# Side-chain swaps in a minibinder against a GIY-YIG domain-containing protein

The target was a GIY-YIG domain-containing protein from Bacteria candidate phyla.

Target sequence: MRYVYILQSEQTGRYYIGQSAHPEKRLEEHNSGKTISTRSRGPWKIVLQQGYQTDKEARLTEIRLKKLKRRDIIAKMISEGVISLRGHGV

Starting binder: SLEALMRAFEARFDRFREIVEEGLALGYSDRGLARLREALARHDGTREETESLPPELRPRLEEIRTDFRSDVENEILLVEEERERRFLAALEAQ

The predicted pose of the binder on its target:
């Protein structure tokens, strides 16, 4: 089971989009300053996560989220509690 | 030994992180972005090696690769966003 997860910086409001089998472990690593992309921008919190059956599904979703570049759409997903990308088969 | 293989793999990714640090030190420049993309390409080059190493290591190897890829991709997004913001601001100043 792979999770696509979204972190939000409590300091800046910026998003981080990742995938992991263990999102809570990754959150702890991000908040400890061990990761370049999240260092100095903490604290972070998980604002959304969603499980996928295969690595391919999780990776495709991660790619599509990163390509959206639409904070308003991400915020709506967070408020609804699901990652729902437009199109058939979502 | 399995430990030695893991340490070698981890050390390689430490070197890839050095490339990322160098790219970030170049700010939002074309060279900085190119260094970040180079780090990503080097990580991708470990895919076949991961498949050839003992299966016991594979979950941890894939974790390392996935975490690194995610981190660098997020950095590239941030750099690209700032470059676009600066470009638009420069156009408005003309």
């Amino acid at each position: 089971m792979r999770y696509v997860y979204i972190l939000q910086s409590e300091q800046t409001g910026r998003y981080y989009i990742g995938q992991s089998a263990h999102p809570e472990k990754r959150l702890e690593e991000h908040n400890s300053g061990k990761t370049i992309s999240t260092r100095s921008r903490g604290p972070w919190k998980i604002v959304l996560q969603q499980g996928y059956q295969t690595d391919k599904e999780a990776r495709l979703t991660e790619i599509r989220l990163k390509k959206l570049k639409r904070r308003d759409i991400i915020a709506k997903m967070i408020s609804e509690g699901v990652i729902s990308l437009r199109g058939h088969g979502v | 030994s399995l430990e030695a293989l893991m340490r070698a793999f981890e050390a390689r990714f430490d070197r890839f992180r050095e490339i990322v640090e160098e790219g970030l030190a170049l700010g939002y420049s074309d060279r900085g972005l190119a260094r970040l993309r180079e780090a990503l390409a080097r990580h991708d080059g470990t895919r076949e090696e991961t498949e050839s190493l003992p299966p016991e290591l594979r979950p941890r190897l894939e974790e390392i690769r996935t975490d690194f890829r995610s981190d660098v991709e997020n950095e590239i997004l941030l750099v690209e966003e700032e470059r676009e913001r600066r470009f638009l601001a420069a156009l408005e100043a003309q």

All structures and binding outcomes here were predicted by computation, and none was measured.

## Swaps to Tyr17 and Asp81

With tyrosine in place of Arg17 and aspartate in place of Glu81, the binder was predicted to bind less tightly than the starting design. Arg17 had rested against target Ile36, and Glu81 had formed a salt bridge with target Arg14. The mutant could not be placed reliably, and neither swap could be blamed alone. The starting design remained the current lead.

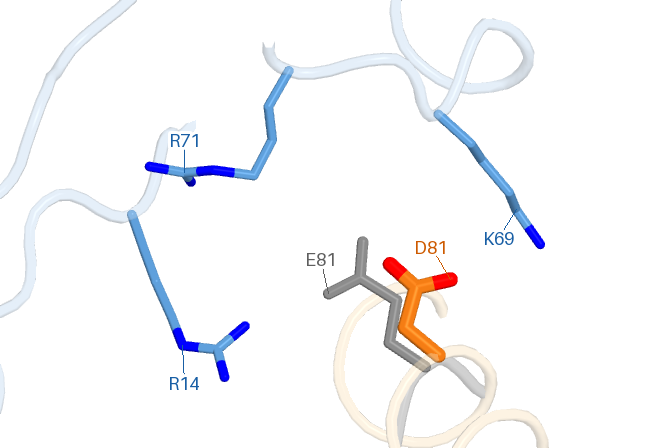
Aspartate (orange) in place of binder Glu81 (gray), with target Arg14, Lys69 and Arg71 in blue. The close-ups each come from a single predicted structure, whose polar contacts are dashed; the description keeps to bonds found in a majority of the models.

## Swaps to Leu20, Ile69, Ser71 and Met78

Predicted affinity was compromised by leucine in place of Val20, isoleucine in place of Arg69, serine in place of Asp71 and methionine in place of Leu78. Leu20 kept the contact with target Ile36, but packing against target Arg59 and Arg14 faded at binder positions 69 and 78. Ser71 lacked the aspartate's hydrogen bond to target Tyr16 and salt bridge to target Arg26. A new hydrogen bond from the binder's Ser70 backbone to target Lys66 apparently did not compensate.

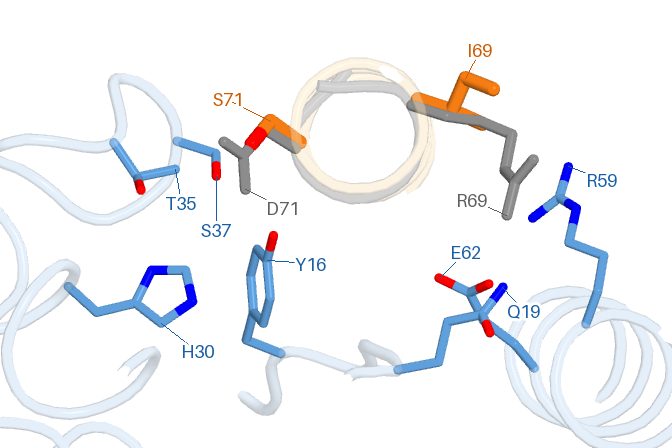
Serine in place of binder Asp71 and isoleucine in place of Arg69, with target Tyr16, Thr35, Ser37 and Arg59.

## Swaps to Ser21, Glu69, Ala70 and Asn71

For serine in place of Glu21, glutamate in place of Arg69, alanine in place of Ser70 and asparagine in place of Asp71, computed affinity was sharply down. No dependable pose emerged. In the current lead, Glu21 and Asp71 had paired with target Arg39 and Arg26, while Ser70 had hydrogen-bonded to target Tyr16 and the Ile17 backbone. Removing those charges and the hydroxyl together may have cost too much.

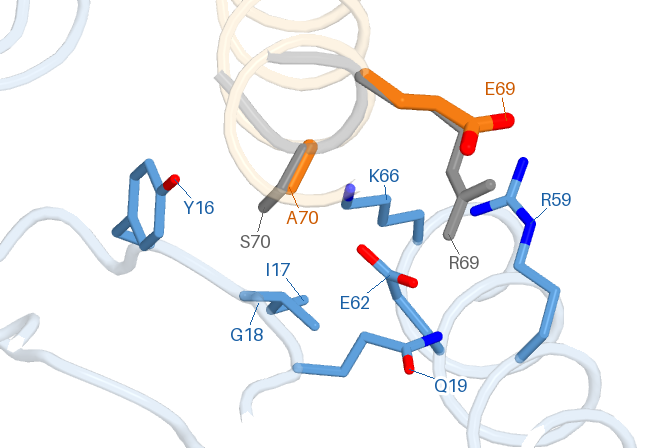
Alanine in place of binder Ser70 and glutamate in place of Arg69, overlaid on the earlier pose beside target Tyr16, Ile17 and Arg59.

## Swaps to Glu69, Asp70, Trp73 and Tyr81

With glutamate in place of Arg69, aspartate in place of Ser70, tryptophan in place of Glu73 and tyrosine in place of Glu81, the binder was expected to bind far less tightly. Its placement was uncertain. Aromatic rings could not reproduce the salt bridges from Glu73 to target Arg59 and Lys66, or from Glu81 to target Arg14. That was a plausible cause, though no swap was isolated.

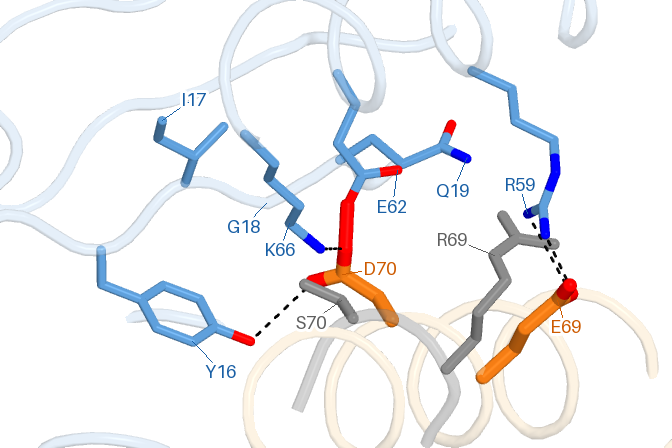
Aspartate in place of binder Ser70 and glutamate in place of Arg69, with target Tyr16, Arg59, Glu62 and Lys66.

## Swap to Ile24

Predicted affinity improved with isoleucine in place of Leu24. On the binder's first helix, leucine had only grazed target Ile36, whereas isoleucine settled against it. Branching nearer the backbone probably gave a better hydrophobic fit, although binder Glu75 lost its packing with target Ser37. This mutant became the current lead.

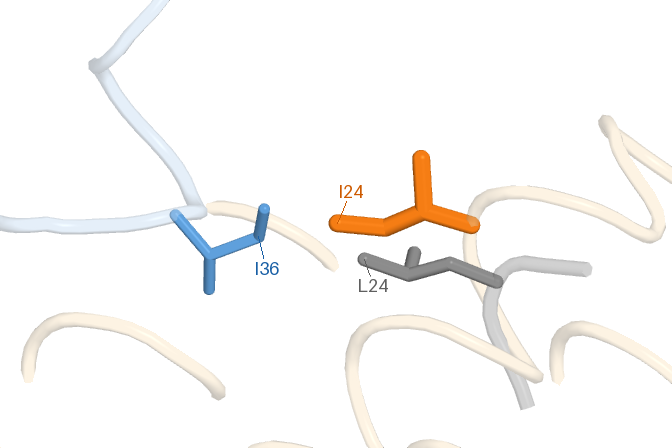
Isoleucine in place of binder Leu24, with target Ile36.

## Swaps to Ala73 and Ala81

For alanine in place of both Glu73 and Glu81, modelled affinity went down steeply. No reliable complex was found. Both acids sat on the binder's third helix, where Glu73 had bridged to target Arg59 and Lys66, and Glu81 to target Arg14. Alanine adds no bulk and suits helices, so lost interactions were a likelier explanation than crowding.

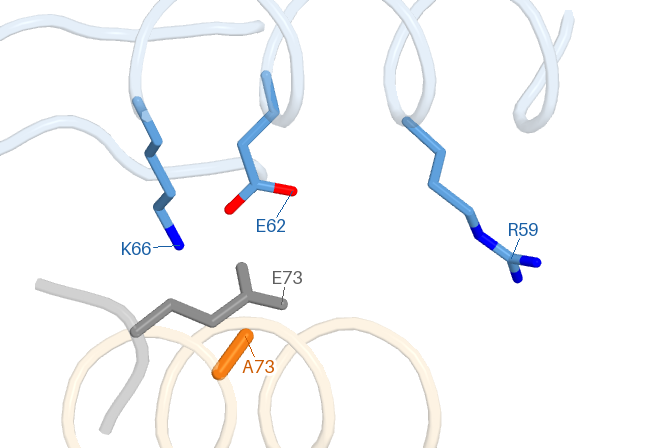
Alanine in place of binder Glu73, with target Arg59, Glu62 and Lys66.

## Swap to Gln67

With glutamine in place of Asp67, the binder was predicted to hold the target less tightly. This third-helix residue still lay against target Arg26 but lost its salt bridge, which seemingly mattered more than relieving repulsion from target Glu29. Elsewhere, binder Arg69 and Leu77 gained contacts with target Glu62 and Lys69, while binder Glu21 and Thr66 lost theirs with target Ile36 and Gln19.

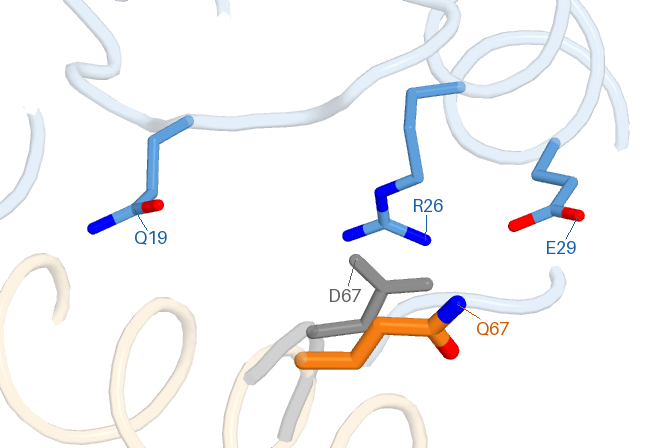
Glutamine in place of binder Asp67, with target Gln19, Arg26 and Glu29.

## Swaps to Ile21, Tyr69, Asp73 and Phe77

Computed affinity was severely compromised by isoleucine in place of Glu21, tyrosine in place of Arg69, aspartate in place of Glu73 and phenylalanine in place of Leu77. The old residues had contacted target Ile36, Arg59 and Lys66; the new ones could not be located with confidence. Asp73 kept the charge but may have lacked the reach, or the new rings may have fitted poorly.

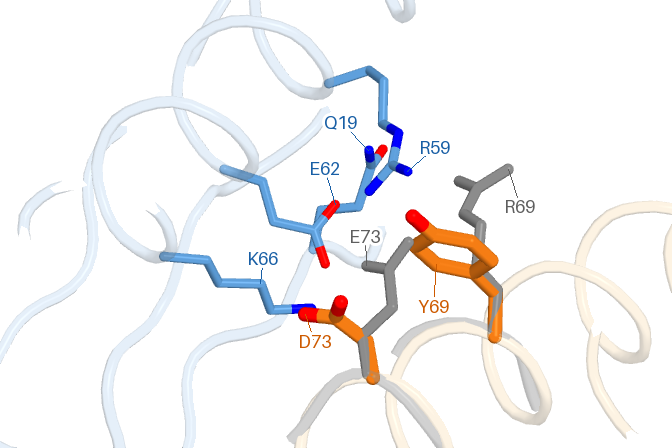
Aspartate in place of binder Glu73 and tyrosine in place of Arg69, overlaid on the earlier pose beside target Arg59, Glu62 and Lys66.

## Swaps to Gly70 and Phe73

For glycine in place of Ser70 and phenylalanine in place of Glu73, predicted affinity was far down. The mutant had no trustworthy pose. It lacked both the hydroxyl that had bonded to target Tyr16 and Ile17 and the acid that had paired with target Arg59 and Lys66. Glycine may also have loosened the helix.

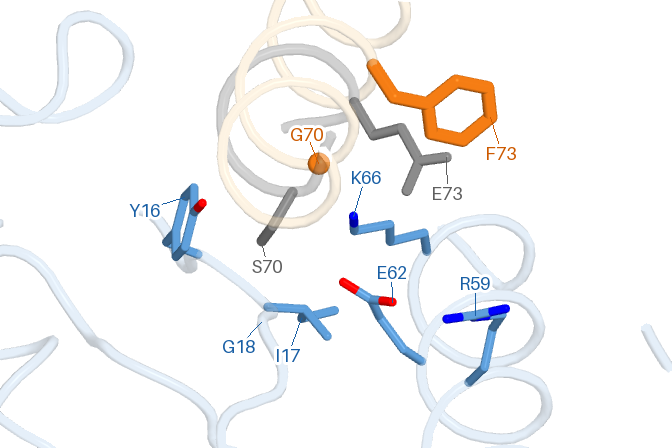
Glycine in place of binder Ser70 and phenylalanine in place of Glu73, with target Tyr16, Ile17, Arg59 and Lys66.

## Swaps to Ala18 and Asp70

With alanine in place of Glu18 and aspartate in place of Ser70, the modelled binder appeared to bind more tightly. Asp70 gave up serine's hydrogen bonds but lay against target Gly18, bonded to the target's Gln19 backbone and formed a salt bridge with its Lys66. These gains probably outweighed repulsion from target Glu62, which now paired with binder Arg69.

Binder position 18 made no lasting contact before or after, so Asp70 was the likelier, though unproven, contributor. Its earlier appearance in a much weaker mutant had come with different partners, including the loss of Glu73. Both swaps entered the current lead.

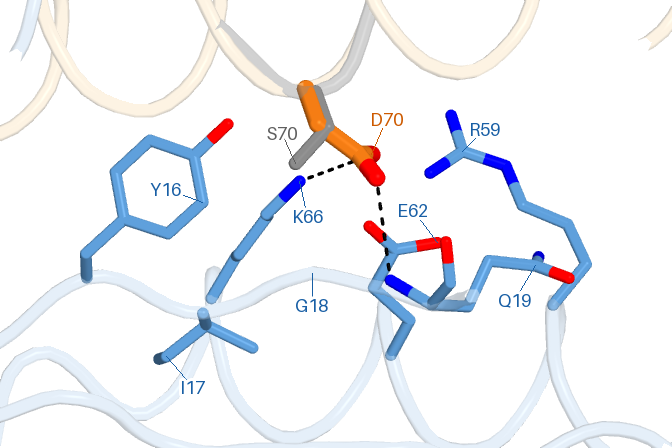
Aspartate in place of binder Ser70, with target Gly18, Gln19, Glu62 and Lys66.

## Swap to Leu74

Predicted affinity was badly compromised by leucine in place of Asn74. The asparagine had nestled against Tyr16 and Ile17 on a target strand and hydrogen-bonded to the Ile17 backbone. Leucine, similar in size but nonpolar, gave no convincing pose. This lone swap suggested that the strand's backbone needed a polar partner.

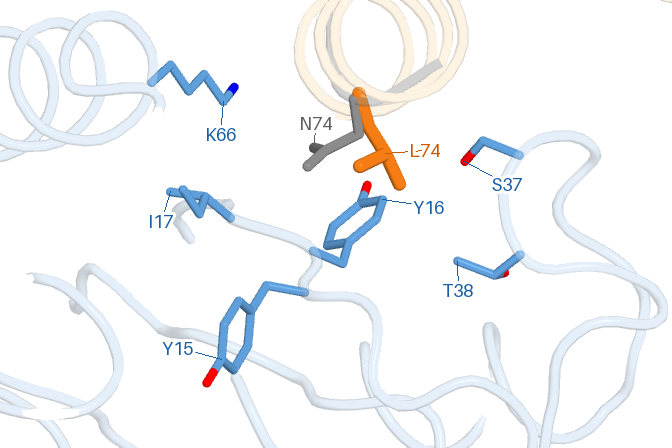
Leucine in place of binder Asn74, overlaid on the earlier pose beside target Tyr15, Tyr16 and Ile17.

## Swaps to Phe17, Trp21, Phe70 and Leu73

For phenylalanine in place of both Arg17 and Asp70, tryptophan in place of Glu21 and leucine in place of Glu73, expected affinity dropped sharply. The binding arrangement was unresolved. Any benefit from aromatic rings near target Ile36 was presumably overwhelmed by losing the acids that had engaged target Gln19, Arg59 and Lys66.

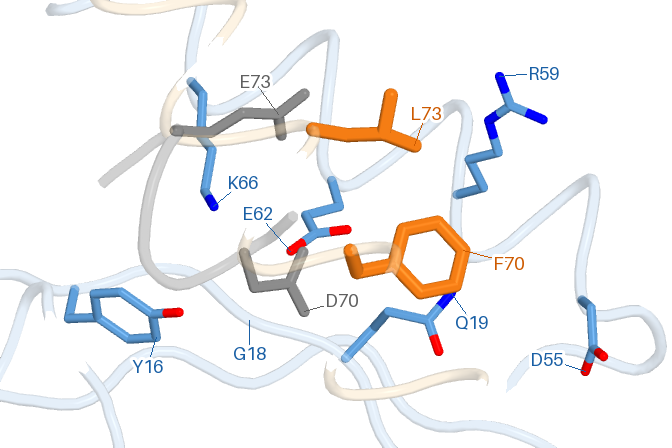
Phenylalanine in place of binder Asp70 and leucine in place of Glu73, with target Gly18, Gln19, Arg59 and Lys66.

## Swaps to Met24 and Tyr80

With methionine in place of Ile24 and tyrosine in place of Glu80, the binder was predicted to bind about as tightly. Methionine preserved the packing against target Ile36, while tyrosine only brushed target Lys69, formerly Glu80's salt-bridge partner. That bridge seemed dispensable, unless the swaps offset each other. Neither was kept.

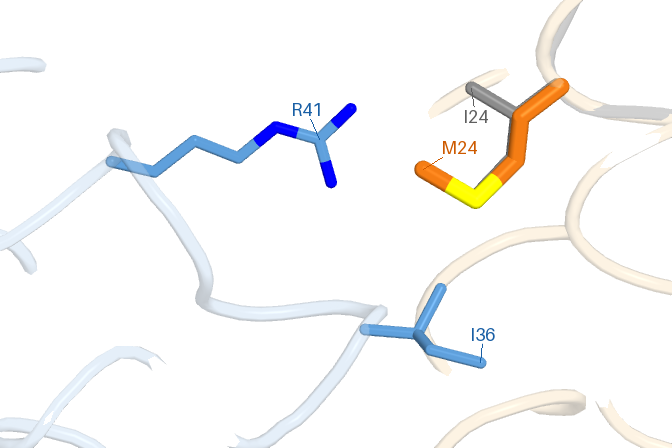
Methionine in place of binder Ile24, with target Ile36 and Arg41.

## Swaps to Met20, Thr29, Val50 and Gln75

Computed affinity improved with methionine in place of Val20, threonine in place of Ser29, valine in place of Thr50 and glutamine in place of Glu75. Met20 maintained packing with target Ile36 as binder Ile24 lost it. Gln75 gave up a salt bridge to target Arg41 and only skimmed target Ser37. Binder positions 29, in a loop, and 50, on the second helix, had no persistent target contact.

Binder Asp71 exchanged its bonds to target Tyr16 and Arg26 for hydrogen bonds to the target backbone at Ile36 and Ser37. A closer fit to that loop may have explained the gain, but no single swap could be credited. All four passed into the current lead.

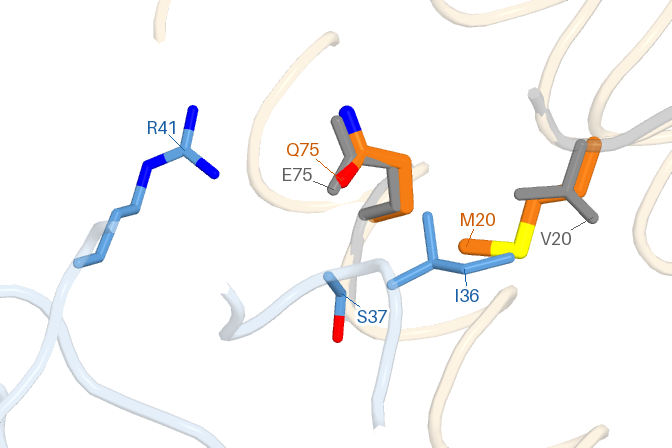
Methionine in place of binder Val20 and glutamine in place of Glu75, with target Ile36, Ser37 and Arg41.

## Swap to Ser21

For serine in place of Glu21, predicted affinity was essentially flat. Serine lost the salt bridge to target Arg39 and most of the contact with target Ile36. Pairing with a loop arginine may have been worth little, since water competes for such charges. The current lead kept Glu21.

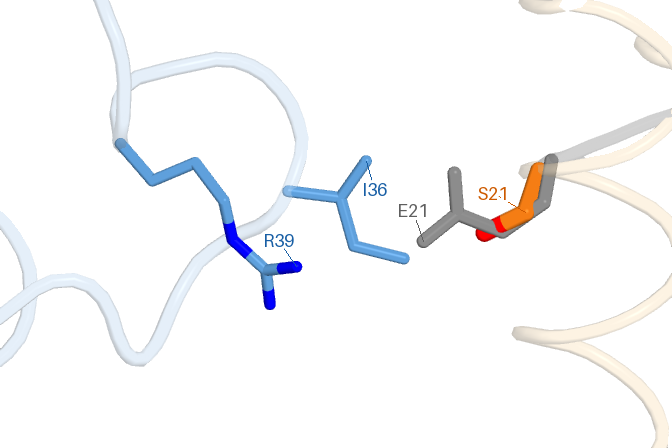
Serine in place of binder Glu21, with target Ile36 and Arg39.

## Swaps to Arg70 and Tyr74

With arginine in place of Asp70 and tyrosine in place of Asn74, the binder was expected to bind much less tightly. It could not be positioned reliably. The old side chains had bonded to the target backbone at Gln19 and Ile17. Arginine would also have brought positive charge toward target Lys66, and tyrosine may have crowded the strand.

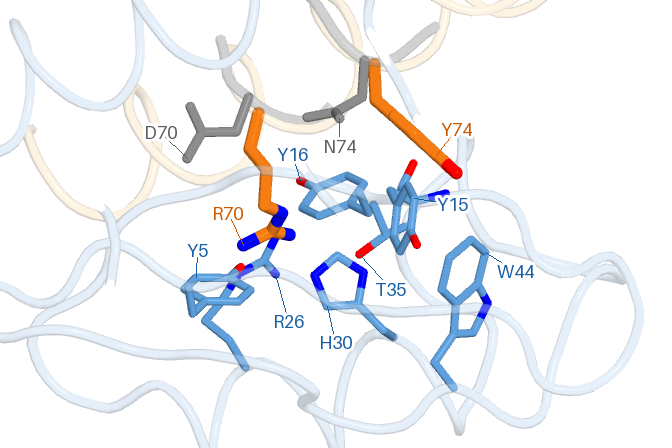
Arginine in place of binder Asp70 and tyrosine in place of Asn74, overlaid on the earlier pose beside target Tyr15, Tyr16 and Arg26.

## Swap to Asp81

Modelled affinity was about unaltered by aspartate in place of Glu81. In the current lead, Glu81 had made only glancing contact with target Arg14 and Arg71. Asp81 formed salt bridges with target Arg14 and Lys69, and the binder's Leu77 backbone gained a hydrogen bond to that arginine. These gains did not explain the level outcome, and the swap was not retained. The result cast suspicion on Tyr17 in the first mutant, although the backgrounds differed.

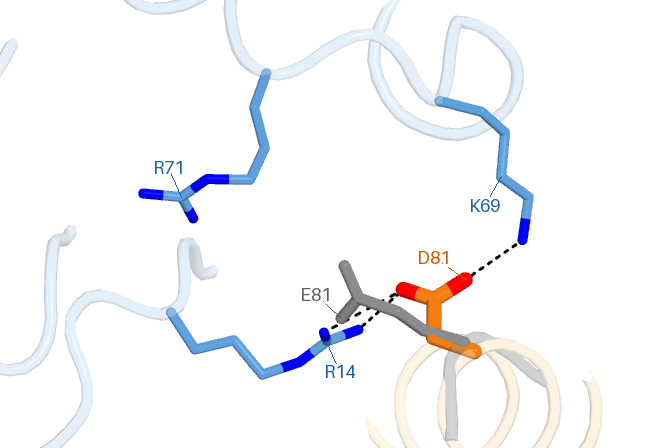
Aspartate in place of binder Glu81, with target Arg14, Lys69 and Arg71.

## The final design

The best design carried Ala18, Met20, Ile24, Thr29, Val50, Asp70 and Gln75. It was predicted to bind far better than the starting design, with a confidently modelled interface.

Final binder: SLEALMRAFEARFDRFRAIMEEGIALGYTDRGLARLREALARHDGTREEVESLPPELRPRLEEIRTDFRDDVENQILLVEEERERRFLAALEAQ

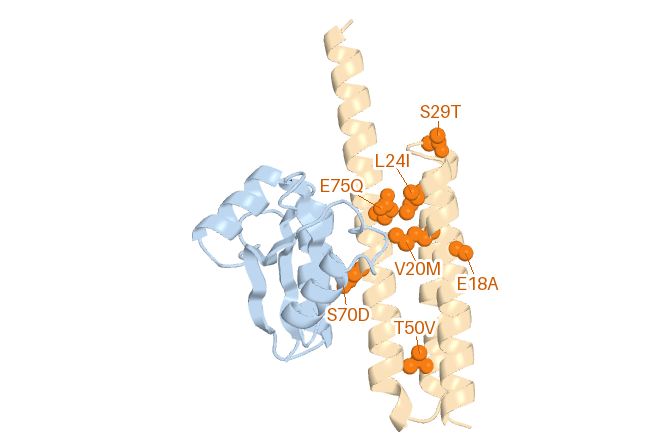
The whole final complex, with the target in pale blue, the binder in pale orange and side chains that differ from the start as orange spheres.

## What the predictions favored

The predictions favored an acidic, polar face on the binder's third helix, matched to the target's basic side chains and accessible backbone. Single swaps supported a small hydrogen-bonding amide at binder position 74, facing target Ile17, and an acid at 67, facing target Arg26. Combined swaps pointed to aspartate at 70 for target Gln19 and Lys66, aspartate at 71 for the target's Thr35 to Ser37 loop, and glutamate at 73 for target Arg59 and Lys66. Every mutant that replaced Glu73 fared far worse, though each carried other swaps.

Nonpolar side chains suited binder positions 20 and 24 near target Ile36, while binder Leu77 and Leu78 lay along target lysines and arginines. Binder positions 21, 75, 80 and 81 tolerated the loss or rearrangement of salt bridges in at least one mutant each. The predictions argued against neutralizing binder Asp67, shortening or removing the acid at 73, and putting hydrophobic or bulky side chains at 70, 73 or 74.